Mutational analysis of an antibody Fv designed against DnaK

Target, the molecular chaperone DnaK from Bacillaceae (possibly a single domain): MRSNEIFYIKQELELIKNELLHRLFSEPISSTDIEQHHSIFEETNKHHILVEDMQNDLYDIEIALQKIDHGLFGYCEVTGQAIPIEKLKVLPTGRTLEDFSFVRNHY

Starting Fv: VH: EVQLVQSGAEVKKPGESLKISCKGSGYTSTNIFIGWVRQMPGKGLEWMGMINLEEGNTRYSPSFQGQVTISADKSITTAYLQWSSLKASDTAMYYCARIRYSDGHIILDPWGQGTLVTVSS VL: DIVMTQTPLSSPVTLGQPASISCRSSQSLLFGDRDNYLSWLQQRPGQPPRLLIYKASTRASGVPDRFSGSGAGTDFTLKISRVEAEDVGVYYCMQVLEKPYTFGGGTKVEIK

Residues were numbered sequentially along each chain; binder residues carry a VH or VL label, and unlabelled residues belong to the target. All structures and binding outcomes were predicted by computation, and none was measured experimentally.

The site comprised a helical stretch from Gln55 to His70, the following loop from Gly71 to Gln81, and nearby Met1 and Arg95. In the starting model, CDR1 of VL lay along the helix, CDR3 of VL met His70, and the VH loops gathered around Leu72 and Tyr75. Each trial added mutations to the template, the best design so far, and was compared with it.

Trial 1. With VH p.Glu55Lys + VH p.Gly104Ser, predicted binding was weaker. VH Glu55 had hydrogen-bonded to Tyr75 and the Met1 backbone, whereas lysine only grazed both residues. VH Ser104 gained a hydrogen bond to Arg95, but this apparently did not offset the loss of the carboxylate's interactions. The starting design remained the template.

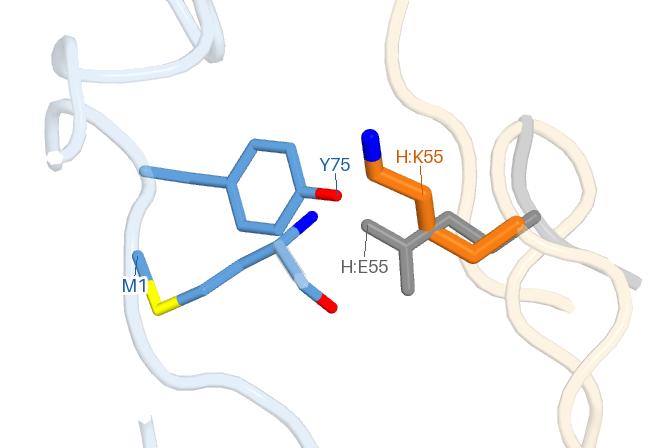
VH p.Glu55Lys is shown beside Met1 and Tyr75, with the old side chain gray, the new one orange and target residues blue. In every panel, a dashed line is a polar contact in that particular model; the discussion ignores those that don't recur across predictions.

Trial 2. VH p.Asp103Arg + VL p.Lys99Ser underperformed the template in silico. VH residue 103 made only marginal contact with Glu77 and Arg95, whichever charge it carried. VL Lys99 had rested against His70 and hydrogen-bonded to its backbone, and the short serine kept neither interaction, a plausible source of the decline.

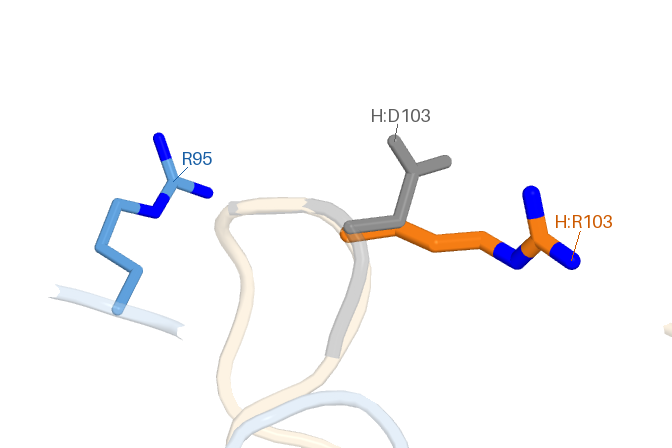
VH p.Asp103Arg is shown with target Arg95.

Trial 3. VH p.Gly104Lys + VL p.Lys99Leu gave stronger predicted binding and became the template. Where glycine had offered little contact, VH Lys104 lay against Ile63 and Arg95, despite the latter's like charge. VL Leu99 stayed against His70 without the backbone hydrogen bond. Aliphatic surface may therefore have been useful at both positions, although neither mutation was tested alone.

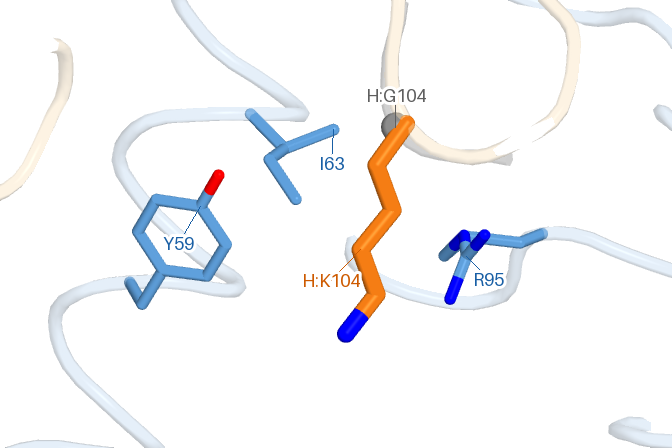
VH p.Gly104Lys is shown with target Tyr59, Ile63 and Arg95.

Trial 4. The variant VH p.Asn52Arg + VL p.Phe31Trp + VL p.Asp35Asn was expected to be a much weaker binder. VH Arg52 preserved the hydrogen bond to Tyr75. VL Trp31 bonded to the Glu62 backbone but lacked phenylalanine's contacts with Tyr59 and Ile63. VL Asn35 no longer bonded to Tyr59, and VL Arg34 lost its bonds to Gln55 and Asn56, suggesting a poorer fit of the whole loop against the helix.

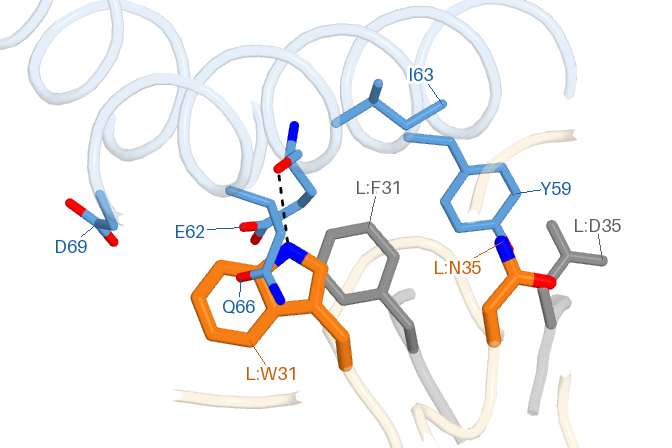
VL p.Phe31Trp + VL p.Asp35Asn are shown with target Tyr59, Glu62, Ile63, Gln66 and Asp69.

Trial 5. VH p.Asn31Gln + VH p.Ile106Leu left predicted binding about the same, and the template was kept. VH Gln31 exchanged a backbone hydrogen bond with Gly80 for a bond to Tyr75, while VH Leu106 retained contact with Leu72 but not His70. Gln66 switched its hydrogen-bond partner from VL Tyr37 to VH Tyr101. Gains and losses appeared to balance.

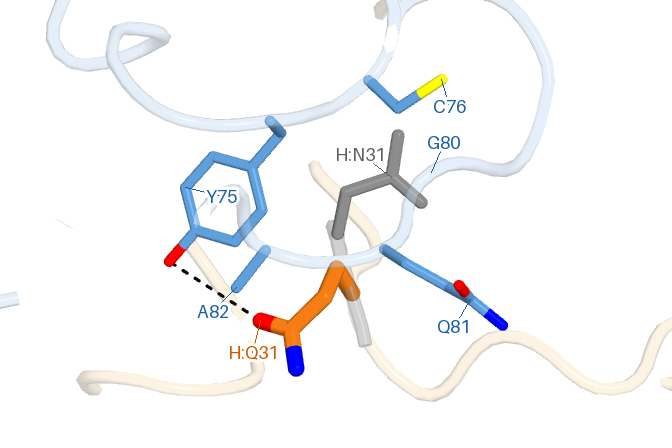
VH p.Asn31Gln is shown with target Tyr75, Cys76, Gly80 and Gln81.

Trial 6. VL p.Phe31Tyr + VL p.Arg34Tyr roughly matched the template in silico and was not adopted. VL Tyr31 gave up Tyr59 and Ile63 but hydrogen-bonded to Glu62. VL Tyr34 lay against Tyr59 and Glu62, without arginine's bonds to Gln55 and Asn56. The bond from VL Asp35 to Tyr59 also disappeared, so these polar contacts seemed replaceable when others formed along the helix.

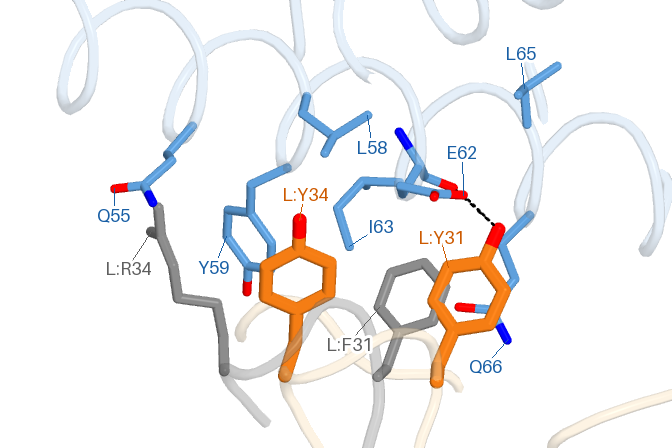
VL p.Phe31Tyr + VL p.Arg34Tyr are shown with target residues including Gln55, Tyr59, Glu62, Ile63 and Gln66.

Trial 7. VH p.Ile99Val + VH p.Ser102Lys outperformed the template in silico and replaced it. Valine kept isoleucine's contact with Leu72, and VH Lys102 only brushed Glu77, where serine had made no stable contact. The clearer changes were nearby: VH Lys104 formed a salt bridge with Asp60, and VH Tyr101 left Ile63 to meet Leu72 and hydrogen-bond to Gln66. The benefit may thus have come indirectly, through a repositioned VH CDR3, even though VH Asn31 lost its backbone bond to Gly80.

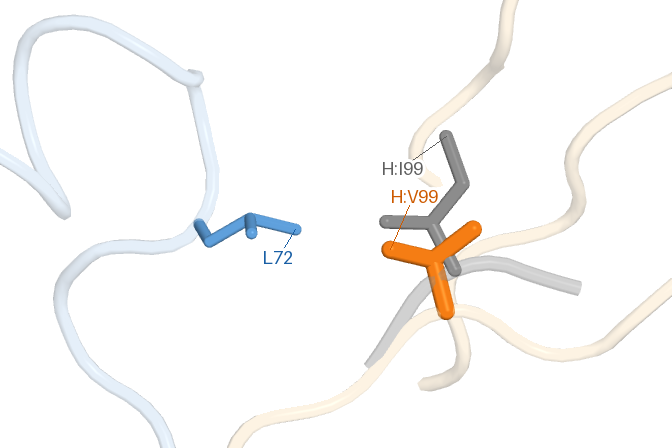
VH p.Ile99Val is shown with target Leu72.

Trial 8. For VH p.Asn31Asp + VH p.Phe33Tyr + VL p.Tyr101Phe, predicted binding was far weaker. In the template, VH Asn31 touched Tyr75, VH Phe33 covered Leu72 and Tyr75, and VL Tyr101 hydrogen-bonded to His70. Phenylalanine lacks the hydroxyl for that bond, but the variant could not be placed reliably on the target, so no new contacts were available to explain the result.

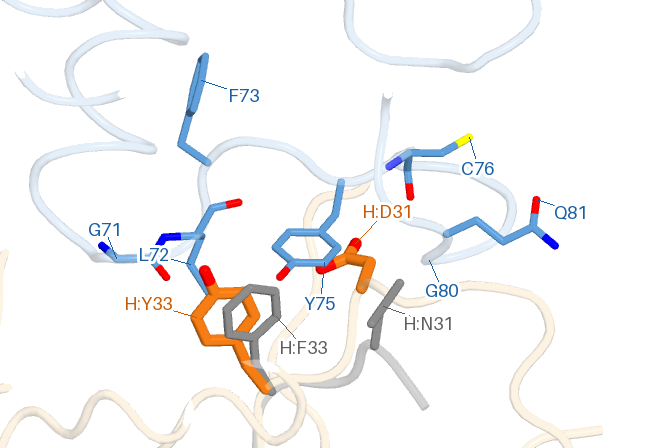
VH p.Phe33Tyr + VH p.Asn31Asp are overlaid on the template's pose, near target residues including Leu72, Tyr75 and Gly80.

Trial 9. VL p.Asp35Phe + VL p.Tyr101Ser underperformed in silico by a wide margin. VL Phe35 replaced the hydrogen bond to Tyr59 with nonpolar contact, while VL Ser101 lost both the packing and the hydrogen bond with His70. Because the Tyr59 bond had been lost without net penalty in trial 6, the separation from His70 seemed the likelier cause.

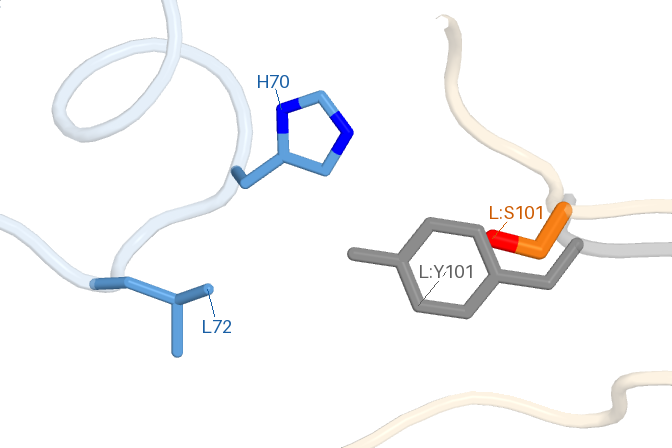
VL p.Tyr101Ser is shown with target His70 and Leu72.

Trial 10. With VH p.Phe33His + VL p.Phe31Ser, the Fv was expected to be a much weaker binder. VH His33 kept the ring contacts with Leu72 and Tyr75 and added a hydrogen bond to the Gly71 backbone. VL Phe31 had spanned Tyr59, Glu62, Ile63 and Gln66, whereas serine held none of them, which pointed to the uncovered helix face as the problem.

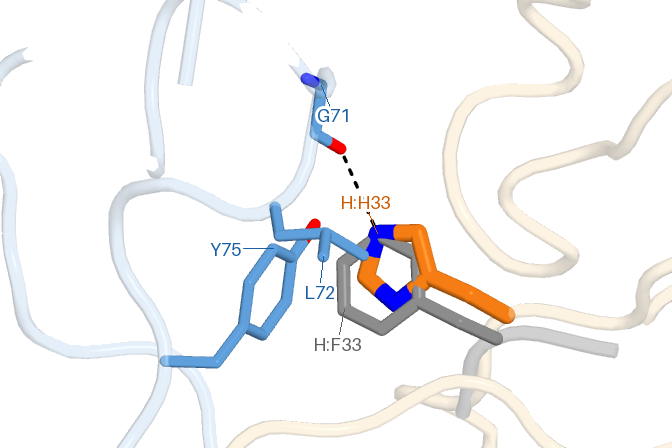
VH p.Phe33His is shown with target Gly71, Leu72 and Tyr75.

Trial 11. After VH p.Ser29Glu + VH p.Phe33His, predicted binding was essentially unchanged, and the template stood. VH Ser29 had scarcely reached Gly80 and Gln81, and glutamate made no lasting contact. VH His33 behaved as in trial 10. Its tolerance here strengthened the inference that removing VL Phe31 had caused that earlier drop.

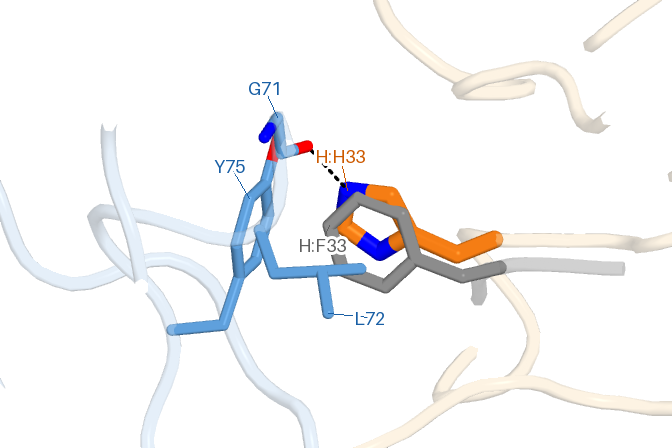
Target Gly71, Leu72 and Tyr75 are drawn around VH p.Phe33His.

Trial 12. The variant VH p.Ile32Pro + VH p.Phe33His + VH p.Ile106Val was expected to be a stronger binder and became the template. Unlike the isoleucine it replaced, VH Pro32 rested against Tyr75, and VH His33 again bonded to Gly71. VH Val106 kept Leu72 but released His70. VH Thr30 now met Gly80 and Gln81, while VH Asn31 left Tyr75 and regained its backbone bond with Gly80. Proline's constrained backbone may have settled VH CDR1 against the target loop, although its effect was not isolated.

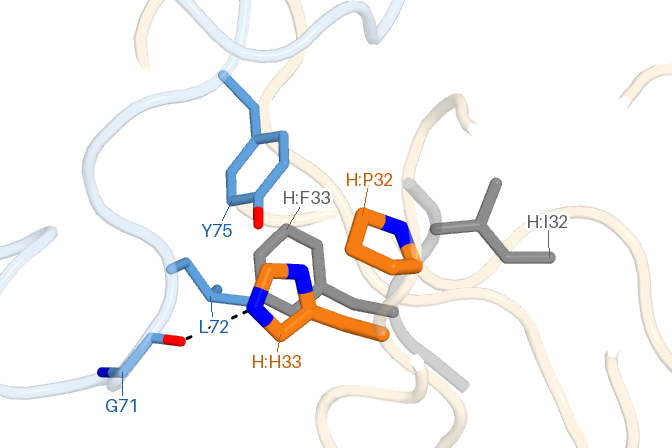
VH p.Phe33His + VH p.Ile32Pro are shown with target Gly71, Leu72 and Tyr75.

Trial 13. VH p.Tyr101Gln + VL p.Tyr37Asn led to weaker predicted binding. Both tyrosines had hydrogen-bonded to Gln66. VH Gln101 still lay against Lys67, Leu72 and Glu77 but lacked that bond, and VL Asn37 hardly reached Gln66. The amides were probably too short to substitute, and a new backbone bond from VL Leu97 to Gln66 apparently did not compensate.

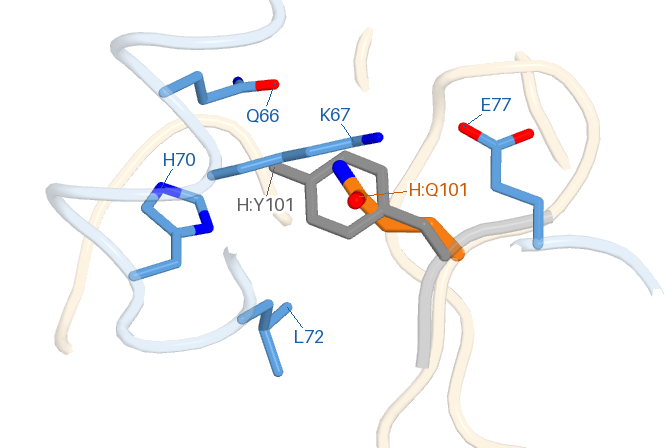
VH p.Tyr101Gln is shown with target Gln66, Lys67, His70, Leu72 and Glu77.

Trial 14. The pair VH p.Thr30Phe + VL p.Phe31Pro underperformed in silico. Despite its size, VH Phe30 kept contact with Gly80 but lost Gln81. VL Pro31 retained none of phenylalanine's helix contacts, as with serine earlier, again suggesting that this position benefited from an aromatic ring.

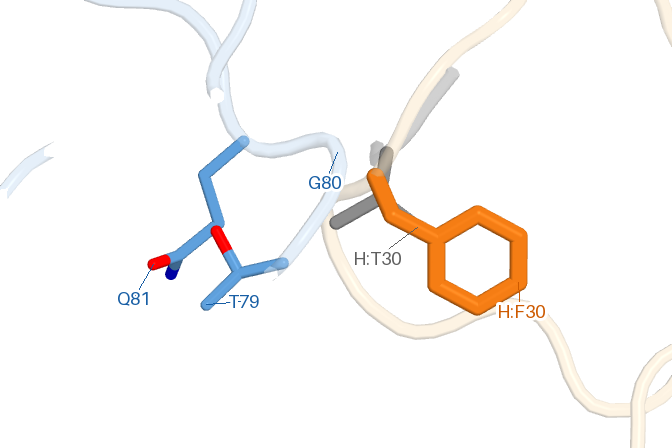
VH p.Thr30Phe is shown with target Thr79, Gly80 and Gln81.

Trial 15. VL p.Gly32Ile + VL p.Tyr101Thr made predicted binding far weaker. VL Ile32 pressed against Tyr59 and Glu62, which glycine had only skimmed, but VL Thr101 lost tyrosine's hold on His70. VH Tyr101 also lost its Gln66 bond and Lys67 contact. Every replacement of VL Tyr101 had now accompanied a large decline, implicating that residue even though it was never mutated alone.

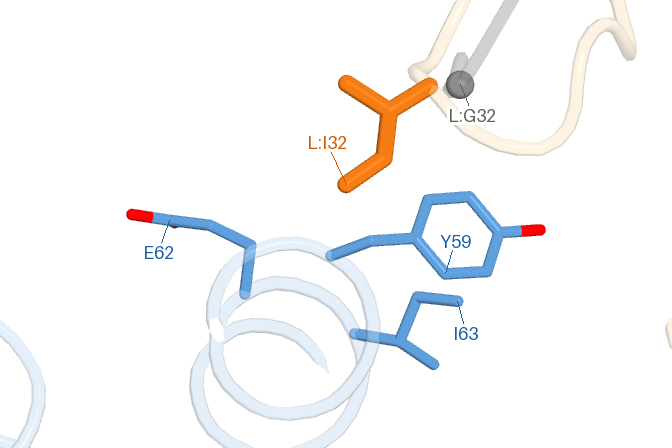
VL p.Gly32Ile is shown with target Tyr59, Glu62 and Ile63, with the template overlaid on the variant's pose.

The best design overall came from trial 12. It carried VH p.Ile32Pro + VH p.Phe33His + VH p.Ile99Val + VH p.Ser102Lys + VH p.Gly104Lys + VH p.Ile106Val + VL p.Lys99Leu. Its predicted binding was far stronger than that of the starting Fv, and its interface was modelled with confidence.

Final Fv: VH: EVQLVQSGAEVKKPGESLKISCKGSGYTSTNPHIGWVRQMPGKGLEWMGMINLEEGNTRYSPSFQGQVTISADKSITTAYLQWSSLKASDTAMYYCARVRYKDKHVILDPWGQGTLVTVSS VL: DIVMTQTPLSSPVTLGQPASISCRSSQSLLFGDRDNYLSWLQQRPGQPPRLLIYKASTRASGVPDRFSGSGAGTDFTLKISRVEAEDVGVYYCMQVLELPYTFGGGTKVEIK

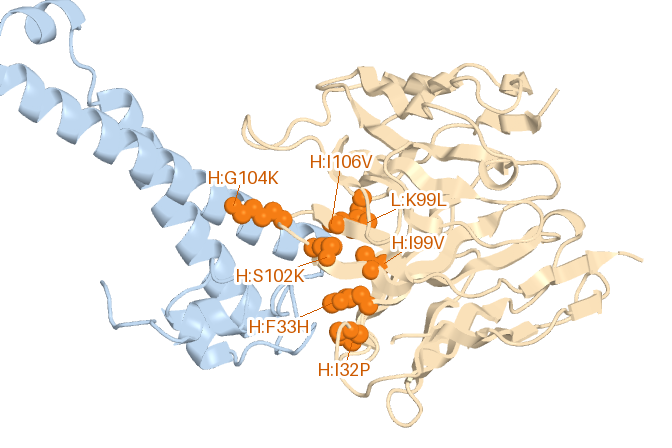
The final complex is shown with the target pale blue, the binder pale orange and the side chains that differ from the start as orange spheres.

Along the target helix, the predictions favored aromatic side chains: tyrosine at VL 101 to pack against and hydrogen-bond with His70, phenylalanine at VL 31 to cover the face from Tyr59 to Gln66, and tyrosines at VH 101 and VL 37 to reach Gln66. Tyrosine was tolerated at VL 31 alongside VL Tyr34. Leucine at VL 99 beside His70 was favored jointly with lysine at VH 104, whose long chain could meet Ile63 and pair with Asp60.

At the target loop, the favored combinations placed compact valines at VH 99 and VH 106 against Leu72, proline at VH 32 against Tyr75, histidine at VH 33 across both, and lysine at VH 102 near Glu77. Glutamate at VH 55 appeared worth keeping for its bond to the Met1 backbone.

Since mutations were always combined, these preferences remained inferences. The predictions argued most clearly against replacing VL Tyr101 and against serine or proline at VL 31. More tentatively, they disfavored shortening the tyrosines around Gln66, serine at VL 99, lysine at VH 55 and tryptophan at VL 31.